# Questions for a Binding Site Built Around a Tryptophan

How should an antibody greet a tryptophan? The target, an S4 domain protein from Moorella, has only one in the sequence shown, and it sits on a helix in the middle of the site studied here. Around it lie a strand with proline and valine, and a chain end that finishes in an acid. The binder is an antibody Fv, a VH paired with a VL. Structures and outcomes alike are computed, not measured: plausible, perhaps, but still only predictions.

Target sequence: MPHPAGKDQYRTGKQPARCLKGLIMPSKNVPITTPSIRLDQFLKWAGIAATGGQAKAMIAGGLVRVNGQTEKRRSHPIGPGDEVEVKGDSYKLTAAPVD

Starting design, VH then VL: VH: QVQLVQSGAEVKKPGASVKVSCKASGYNFEKHFISWVRQAPGQGIEWMGWILPSIERPNYAQKVQGRVTMTTDRSTSTAYMDLRSLRSDDTAVYYCARAVHRLLDDGGFSFSMDVWGQGTTVTVSS VL: DVVMTQSPLSLPVTLGQPASISCRSSQSLLSSDGYTYLNWFQQRPGQSPRRLIYKVSNRASGVPDRFSGSGSGTDFTLKISRVEAEDVGFYYCMQSLGSSVTFGGGTKVEIK

The predicted pose of the binder on its target:
Amino acid sequence: MPHPAGKDQYRTGKQPARCLKGLIMPSKNVPITTPSIRLDQFLKWAGIAATGGQAKAMIAGGLVRVNGQTEKRRSHPIGPGDEVEVKGDSYKLTAAPVD
Amino acid sequence: QVQLVQSGAEVKKPGASVKVSCKASGYNFEKHFISWVRQAPGQGIEWMGWILPSIERPNYAQKVQGRVTMTTDRSTSTAYMDLRSLRSDDTAVYYCARAVHRLLDDGGFSFSMDVWGQGTTVTVSS
Amino acid sequence: DVVMTQSPLSLPVTLGQPASISCRSSQSLLSSDGYTYLNWFQQRPGQSPRRLIYKVSNRASGVPDRFSGSGSGTDFTLKISRVEAEDVGFYYCMQSLGSSVTFGGGTKVEIK
Repeated sequence: MPHPAGKDQYRTGKQPARCLKGLIMPSKNVPITTPSIRLDQFLKWAGIAATGGQAKAMIAGGLVRVNGQTEKRRSHPIGPGDEVEVKGDSYKLTAAPVD
Repeated sequence: QVQLVQSGAEVKKPGASVKVSCKASGYNFEKHFISWVRQAPGQGIEWMGWILPSIERPNYAQKVQGRVTMTTDRSTSTAYMDLRSLRSDDTAVYYCARAVHRLLDDGGFSFSMDVWGQGTTVTVSS
Repeated sequence: DVVMTQSPLSLPVTLGQPASISCRSSQSLLSSDGYTYLNWFQQRPGQSPRRLIYKVSNRASGVPDRFSGSGSGTDFTLKISRVEAEDVGFYYCMQSLGSSVTFGGGTKVEIK
């Protein structure tokens, strides 16, 4: 099981938050081959959550934003053009070539 | 023209590490997984893992878990496979391949490997 | 893991004659999406593997039509309708439905 990267190893009081006024974190492109996937499937598939239960807890806990808005429904569909923010990173879903 | 070009052959002693590079061109590097496999002399093909360049969260085969690190550099469209604590049975040709993937209903995915690098021979001997 | 078993291990053939390679998986490769995730690869002597067939019967780009794939569930076949000299080498099936890909042990095709 891959562990989340240690980039959330916080340095309380010593470093600015990941999202300061006027700073925009670059999006990581995530290619999908379907018109949509569920938000919880995305978190598991991308390795952001190790289990469906972890994905559910993260989403229900308000830790995940879709297109700038907090999303608490684990089954919320996302697709190409949508942007997901979680754990200090931004992910942009894109269309991928299919066989 | 889609192409994967790998680094040159390596000769290593047991206990050393090797890092193989795989430079991609002719397609959008971020839209495909990179898979790594190896083939020992006179043997079949063994899958080692895959990585999605944009996320850099690889999935490793159990046999190499703990000894392998797969990374990418999106600015150079290059994937890397670093294998540590080399043993003589790591002697093989190592291939990178571009994967075409499909998300499955259970949250998993299927992929095939449509373009292969030329291979990198790694020889581990004392 | 899904185990892939190929037969025969060695297949001596006569130029211009058909060849057939069998591959069996330890579990069904049919997905709920209606596709079966079985691939075939060719490896000529001294070369990298090359994809021949994906999803059982679809030829990859540039693959001659003398190559065909068939099968369902757990039982699959690669056929070469008329073997040519450049067809010598190893052939591998691969499943891509499981959590990790697995290859068959390979079949060596050689001219007798």

Numbering runs sequentially along each chain, not by an antibody scheme. The tryptophan is target W45. In the starting model, VH F33, L52 and F109 rest against it, while VL R51 forms a salt bridge with target D99. Each design below is compared with the best so far, called the reference.

## 1. VH I55→L

VH I55, in CDR-H2, lies against target V30 and A46. What happens if leucine, equally greasy but branched differently, takes its place? This design is more likely to bind, by the model, and becomes the reference. L55 keeps V30 and A46 and adds target K28 and Y91. The wider nonpolar contact probably helps.

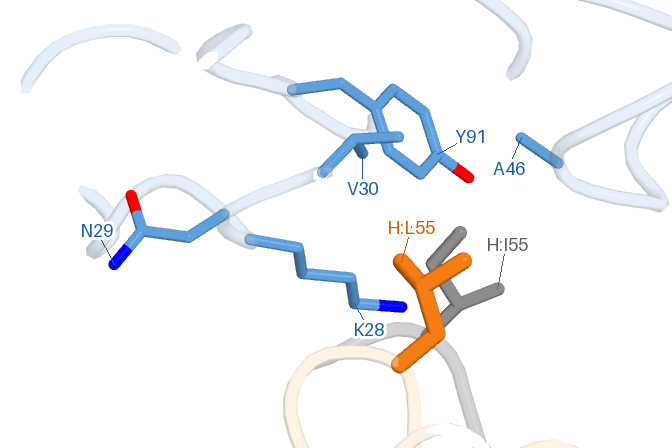
VH I55→L beside target K28, V30, A46 and Y91, with the old side chain gray, the new one orange and the target's residues blue. Each close-up shows one of several predicted models, with close polar atoms joined by dashes; the text goes by what most predictions agree on, which may be fewer bonds.

## 2. VH R102→L

R102, in CDR-H3, only grazes target T33. Does its positive charge matter, or would leucine serve? The replacement is predicted to destabilize the complex severely, so the reference stays. The model no longer places L102 with any confidence, leaving no new contacts to read. R102's slight contact with T33 does not explain so large a drop.

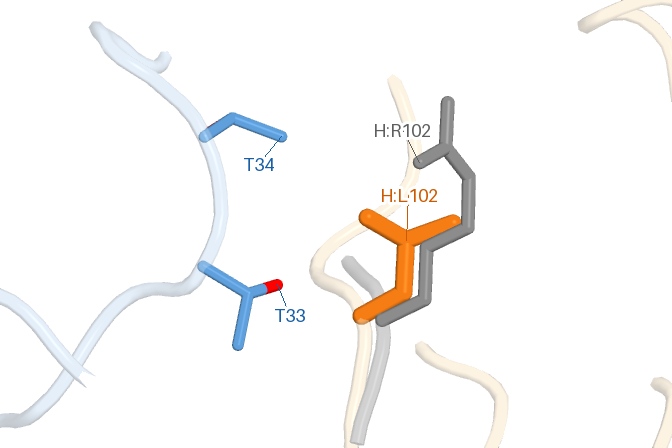
VH R102→L near target T33 and T34, with the variant laid onto the earlier design's pose.

## 3. VH H32→Y, H101→F and R102→L

Can three replacements work together? H32, in CDR-H1, sits against target P97. H101, in CDR-H3, touches P31, T33 and W45; its side chain hydrogen-bonds to the backbone of P31, and its own backbone bonds to T33. R102 brushes T33. By the model, this design is far less likely to bind, and the reference is unchanged. None of the three new side chains is placed reliably. The trio cannot say which replacement is to blame, though R102→L also does badly alone in this setting.

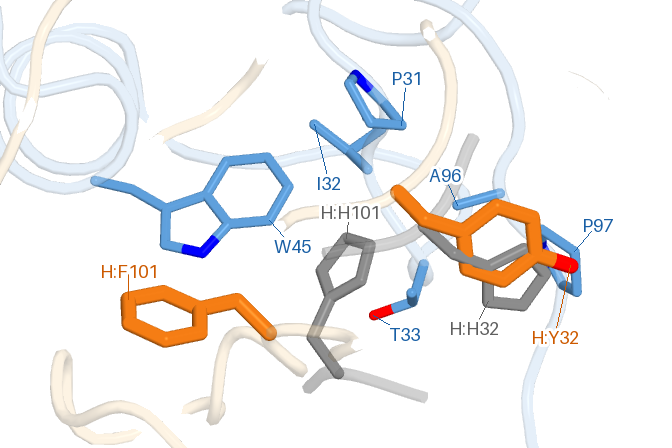
VH H101→F and H32→Y near target P31, T33, W45, A96 and P97.

## 4. VH D106→S

D106, in CDR-H3, reaches target K44 through a hydrogen bond from its own backbone. Does it matter which side chain that residue carries? Hardly: the prediction is level with the reference, which is kept. S106 has no lasting contact with the target, and VH V100 loses its touch on V98. Since the lost bond came from the backbone, the acid side chain was perhaps contributing little.

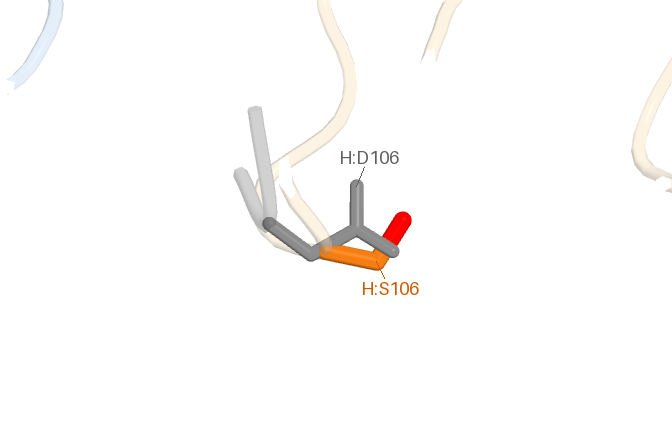
VH D106→S, with the old binder laid onto the new pose and no target residue close enough to be drawn.

## 5. VL Y54→N

On the light chain, framework residue Y54 leans on target D99. Would a small, polar asparagine do as well there? The model sees no real difference, and the reference stands. N54 has only a faint contact with D99, and VH V100 again loses V98. Meanwhile the side chain of VL K55 gains a hydrogen bond to the backbone of D99, which may make up for the loss.

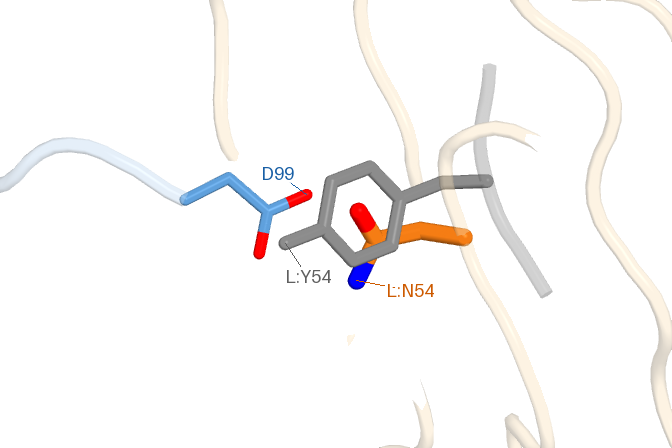
VL Y54→N beside target D99.

## 6. VH H101→M

Back to H101, with its contacts to P31, T33 and W45 and its hydrogen bonds. Could methionine, flexible and nonpolar, fill the same place? This design is predicted to destabilize the complex by a wide margin, and the reference remains. M101 has no dependable position in the model. One inference is that a nonpolar chain without an aromatic ring is a poor substitute here.

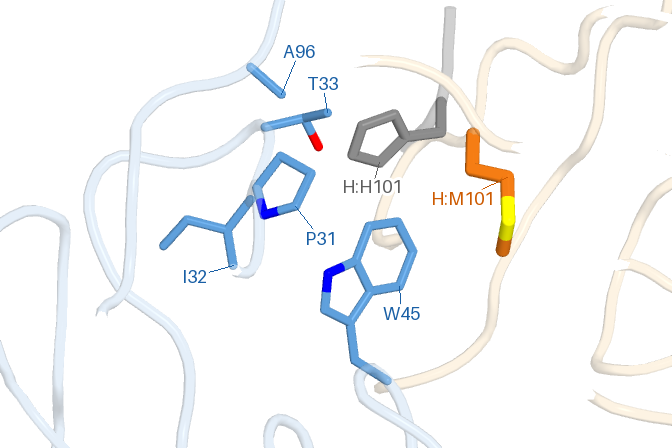
VH H101→M near target P31, T33, W45 and A96.

## 7. VH H101→F

What if the same position, with the same starting contacts, receives phenylalanine, which keeps a ring but gives up histidine's polarity? The replacement is predicted to stabilize the complex, and it is carried forward. F101 gives up both hydrogen bonds, yet holds P31, T33 and W45 and adds A96. VH K31 also reaches A96, while L103 loses I37 and VH D114 comes near D99, acid beside acid. The likely gain is a nonpolar aromatic ring among mostly nonpolar neighbors.

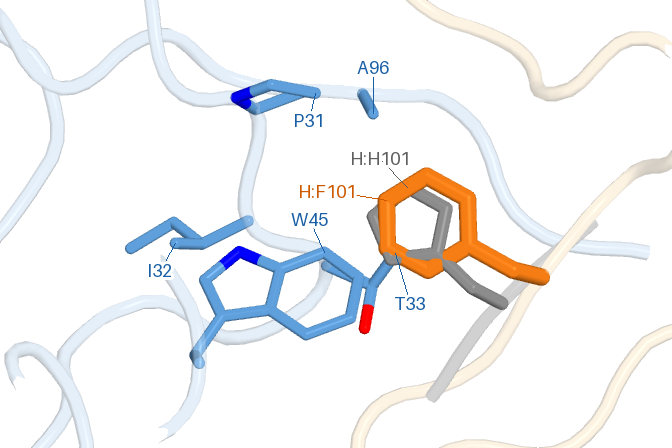
VH H101→F near target P31, T33, W45 and A96.

## 8. VH F33→W, V100→F and R102→N

Would bigger rings grip better? F33, in CDR-H1, rests on W45; V100, in CDR-H3, touches V98 and D99; R102 skims T33, V98 and D99. Here two of them grow and the third loses its charge. By the model this design is much less likely to bind, and the reference holds. All three new side chains lack a trustworthy placement. Extra bulk may be hard to accommodate, but with the replacements made together, no single one can be blamed.

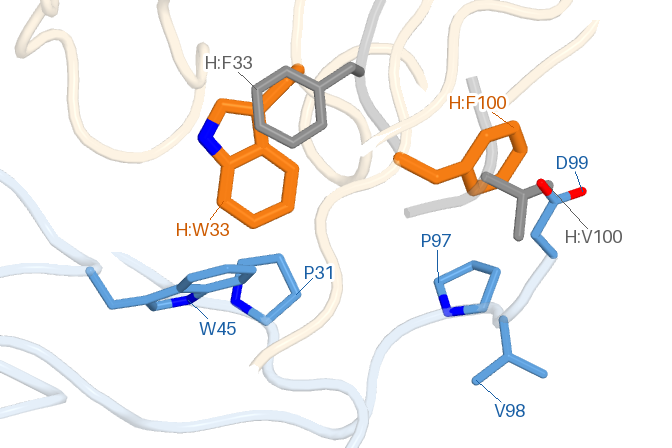
VH V100→F and F33→W near target P31, W45, P97, V98 and D99.

## 9. VH H32→Y

H32 touches P97 and nothing else. Is tyrosine, with its larger ring, a better partner for a proline? Yes, according to the prediction: the complex is stabilized, and Y32 joins the reference. It still sits on P97, while R102 now touches V98 and D114 is no longer close to D99. A broader aromatic surface against proline is a reasonable explanation.

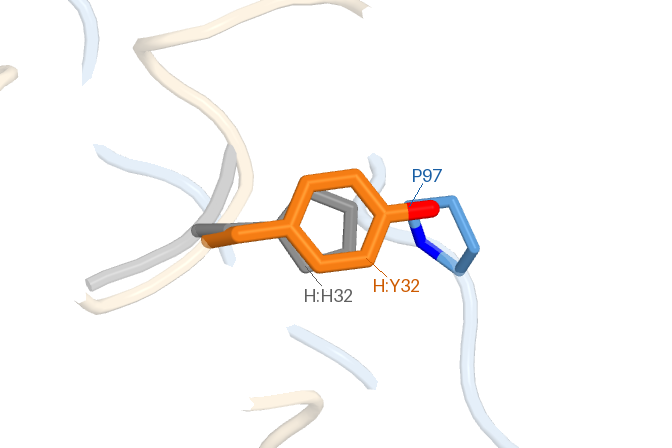
VH H32→Y beside target P97.

## 10. VH F101→M

F101 now lies against P31, T33, W45 and A96. With Y32 in place, can methionine take over? This design is far less likely to bind, by the model, so F101 stays in the reference. As with the earlier histidine-to-methionine replacement, M101 cannot be placed with assurance. The ring again appears to matter more than nonpolar character alone.

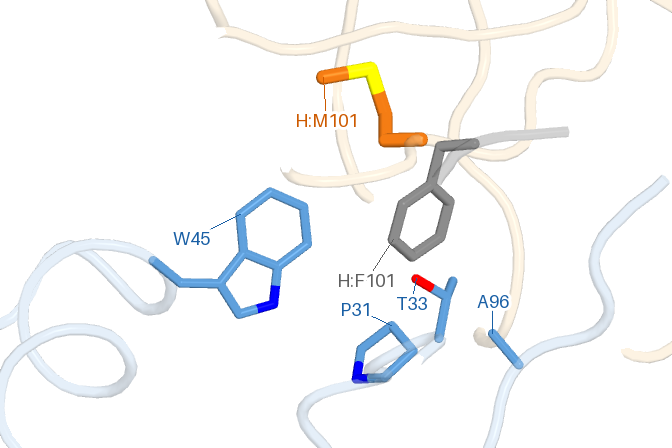
VH F101→M near target P31, T33, W45 and A96, with the variant laid onto the earlier design's pose.

## 11. VH K31→L

The side chain of K31, in CDR-H1, hydrogen-bonds to the backbone of A95 and touches A95, A96 and P97. Is that bond worth more than a greasy leucine? The two come out about even, and the reference does not move. L31 keeps only P97. Its nonpolar character may offset the lost bond.

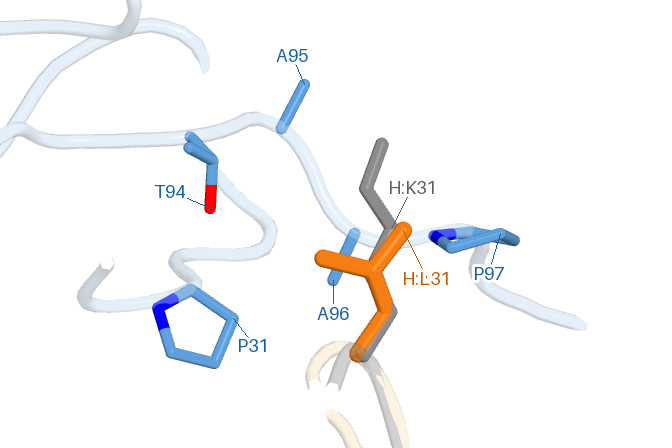
VH K31→L near target P31, A95, A96 and P97.

## 12. VH L55→Y

L55 touches V30 and A46. If tyrosine suits position 32, does it suit position 55? The model predicts a heavily destabilized complex, and L55 is retained. Y55 has no position that can be relied on. Its size and its polar hydroxyl may both be unwelcome beside V30 and A46.

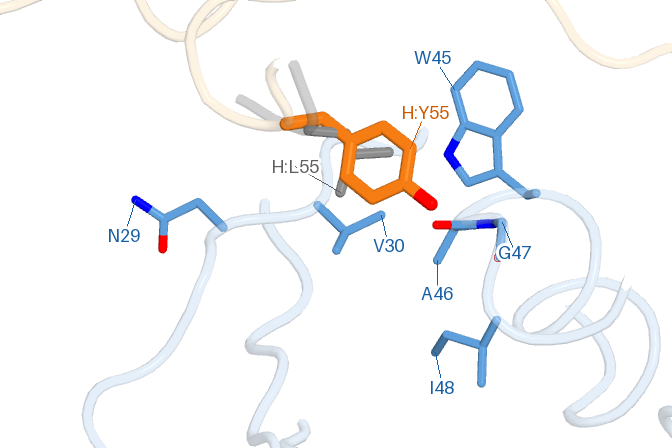
VH L55→Y near target N29, V30, W45 and A46, with the variant laid onto the earlier design's pose.

## 13. VH F33→L

F33 presses its ring against W45. What does a smaller, nonaromatic leucine do there? It is predicted to stabilize the complex, and L33 enters the reference. Yet L33 touches W45 only lightly, and K31 loses A95. In return, the side chain of R57 gains a hydrogen bond to the backbone of K44, which may be part of the benefit; the contacts do not fully explain it.

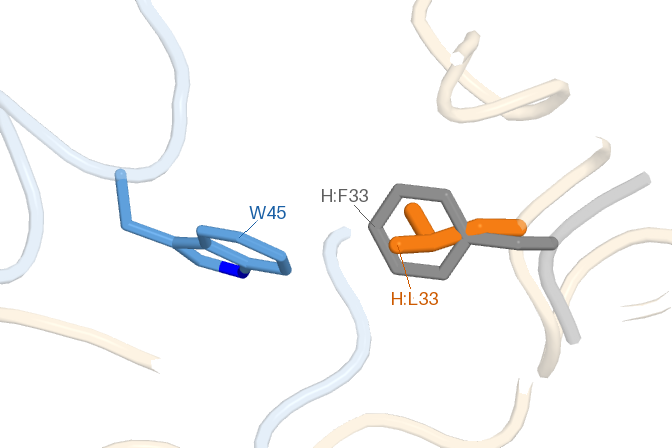
VH F33→L beside target W45.

## 14. VH R102→L

R102 now touches V98. Does leucine fare differently in this changed setting? This time the prediction is essentially unchanged, and the reference keeps R102. L102 also touches V98, although D114 again comes near D99. Against a valine, leucine's nonpolar side chain is a fair match. The contrast with the earlier result suggests that the effect depends on the neighbors, or that the prediction is unsteady here.

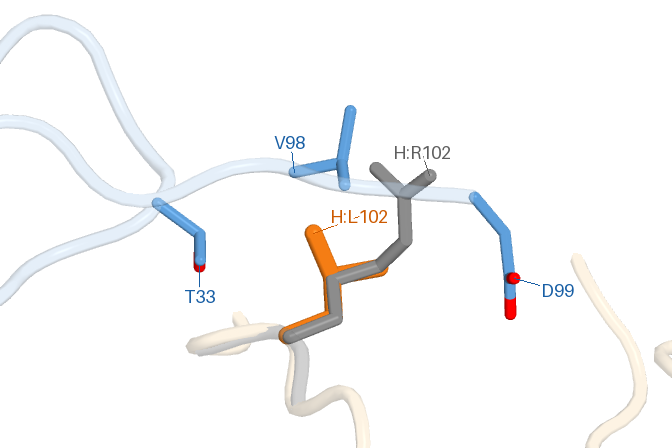
VH R102→L near target T33, V98 and D99.

## 15. VH R57→K

The side chain of R57, in CDR-H2, hydrogen-bonds to the backbones of K44 and W45 and lies along W45, A46 and G47. Will lysine, also positive, do the same work? The model rates the two alike, and R57 stays in the reference. K57 contacts only G47, including a hydrogen bond to its backbone. Retaining a positive, hydrogen-bonding side chain may be enough.

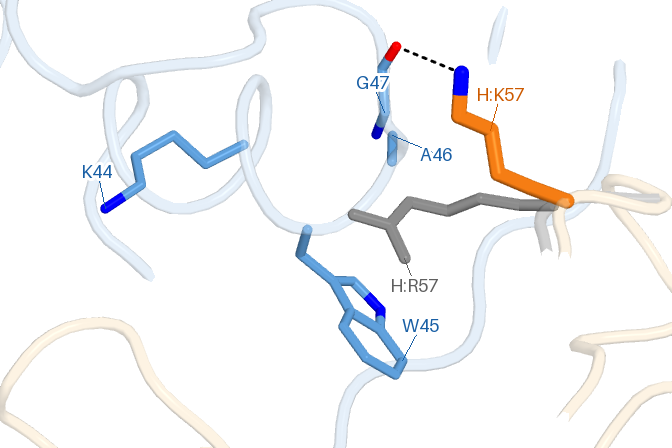
VH R57→K near target K44, W45, A46 and G47.

## 16. VH L55→V and F109→L, with VL S99→D

L55 touches K28, V30, A46 and Y91; F109, in CDR-H3, rests on W45; VL S99, in CDR-L3, has no lasting contact. Can the first two shrink while the third gains a charge? This design is more likely to bind, by the model, and becomes the reference. V55 keeps all but V30, L109 stays on W45, and D99 of the VL still makes no lasting contact. L33 now meets W45 more firmly, and VL K55 both touches target D99 and hydrogen-bonds to its backbone, while VH S54 loses its packing against N29. Smaller nonpolar side chains evidently can be tolerated, but the credit cannot be divided.

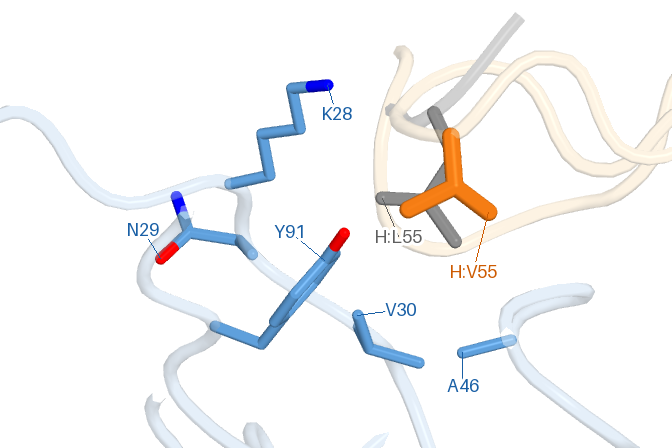
VH L55→V near target K28, V30, A46 and Y91.

This last reference is the best design overall, predicted to bind far better than the start.

Final design, VH then VL: VH: QVQLVQSGAEVKKPGASVKVSCKASGYNFEKYLISWVRQAPGQGIEWMGWILPSVERPNYAQKVQGRVTMTTDRSTSTAYMDLRSLRSDDTAVYYCARAVFRLLDDGGLSFSMDVWGQGTTVTVSS VL: DVVMTQSPLSLPVTLGQPASISCRSSQSLLSSDGYTYLNWFQQRPGQSPRRLIYKVSNRASGVPDRFSGSGSGTDFTLKISRVEAEDVGFYYCMQSLGDSVTFGGGTKVEIK

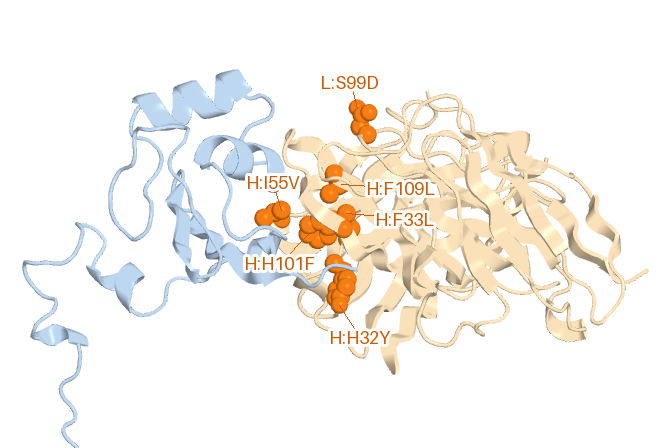
The whole final complex, target pale blue and binder pale orange, with side chains that differ from the start as orange spheres.

## What this target wants from a binder

The predictions favor a nonpolar center around target W45 and P31. VH 101 wants phenylalanine; histidine is weaker, and methionine fails in both settings. VH 33 does better with leucine than phenylalanine, while tryptophan was tried only in company. VH 55 wants a compact aliphatic side chain: leucine beats isoleucine, valine appears in a winning trio, and tyrosine is best avoided. Leucine at VH 109 is acceptable in that same trio, but untested alone.

At the edges, VH 32 favors tyrosine against P97, despite its part in one failed trio. VH 57 accepts either arginine or lysine, and VH 31 tolerates the loss of its charge. Near the acidic D99, VL R51 and K55 offer fitting positive charges, though neither was varied. VH 102 remains uncertain: arginine is the safer choice, since leucine is harmful in one setting and neutral in another. Above all, the predictions advise against adding bulk at the center on the assumption that more surface means a better fit.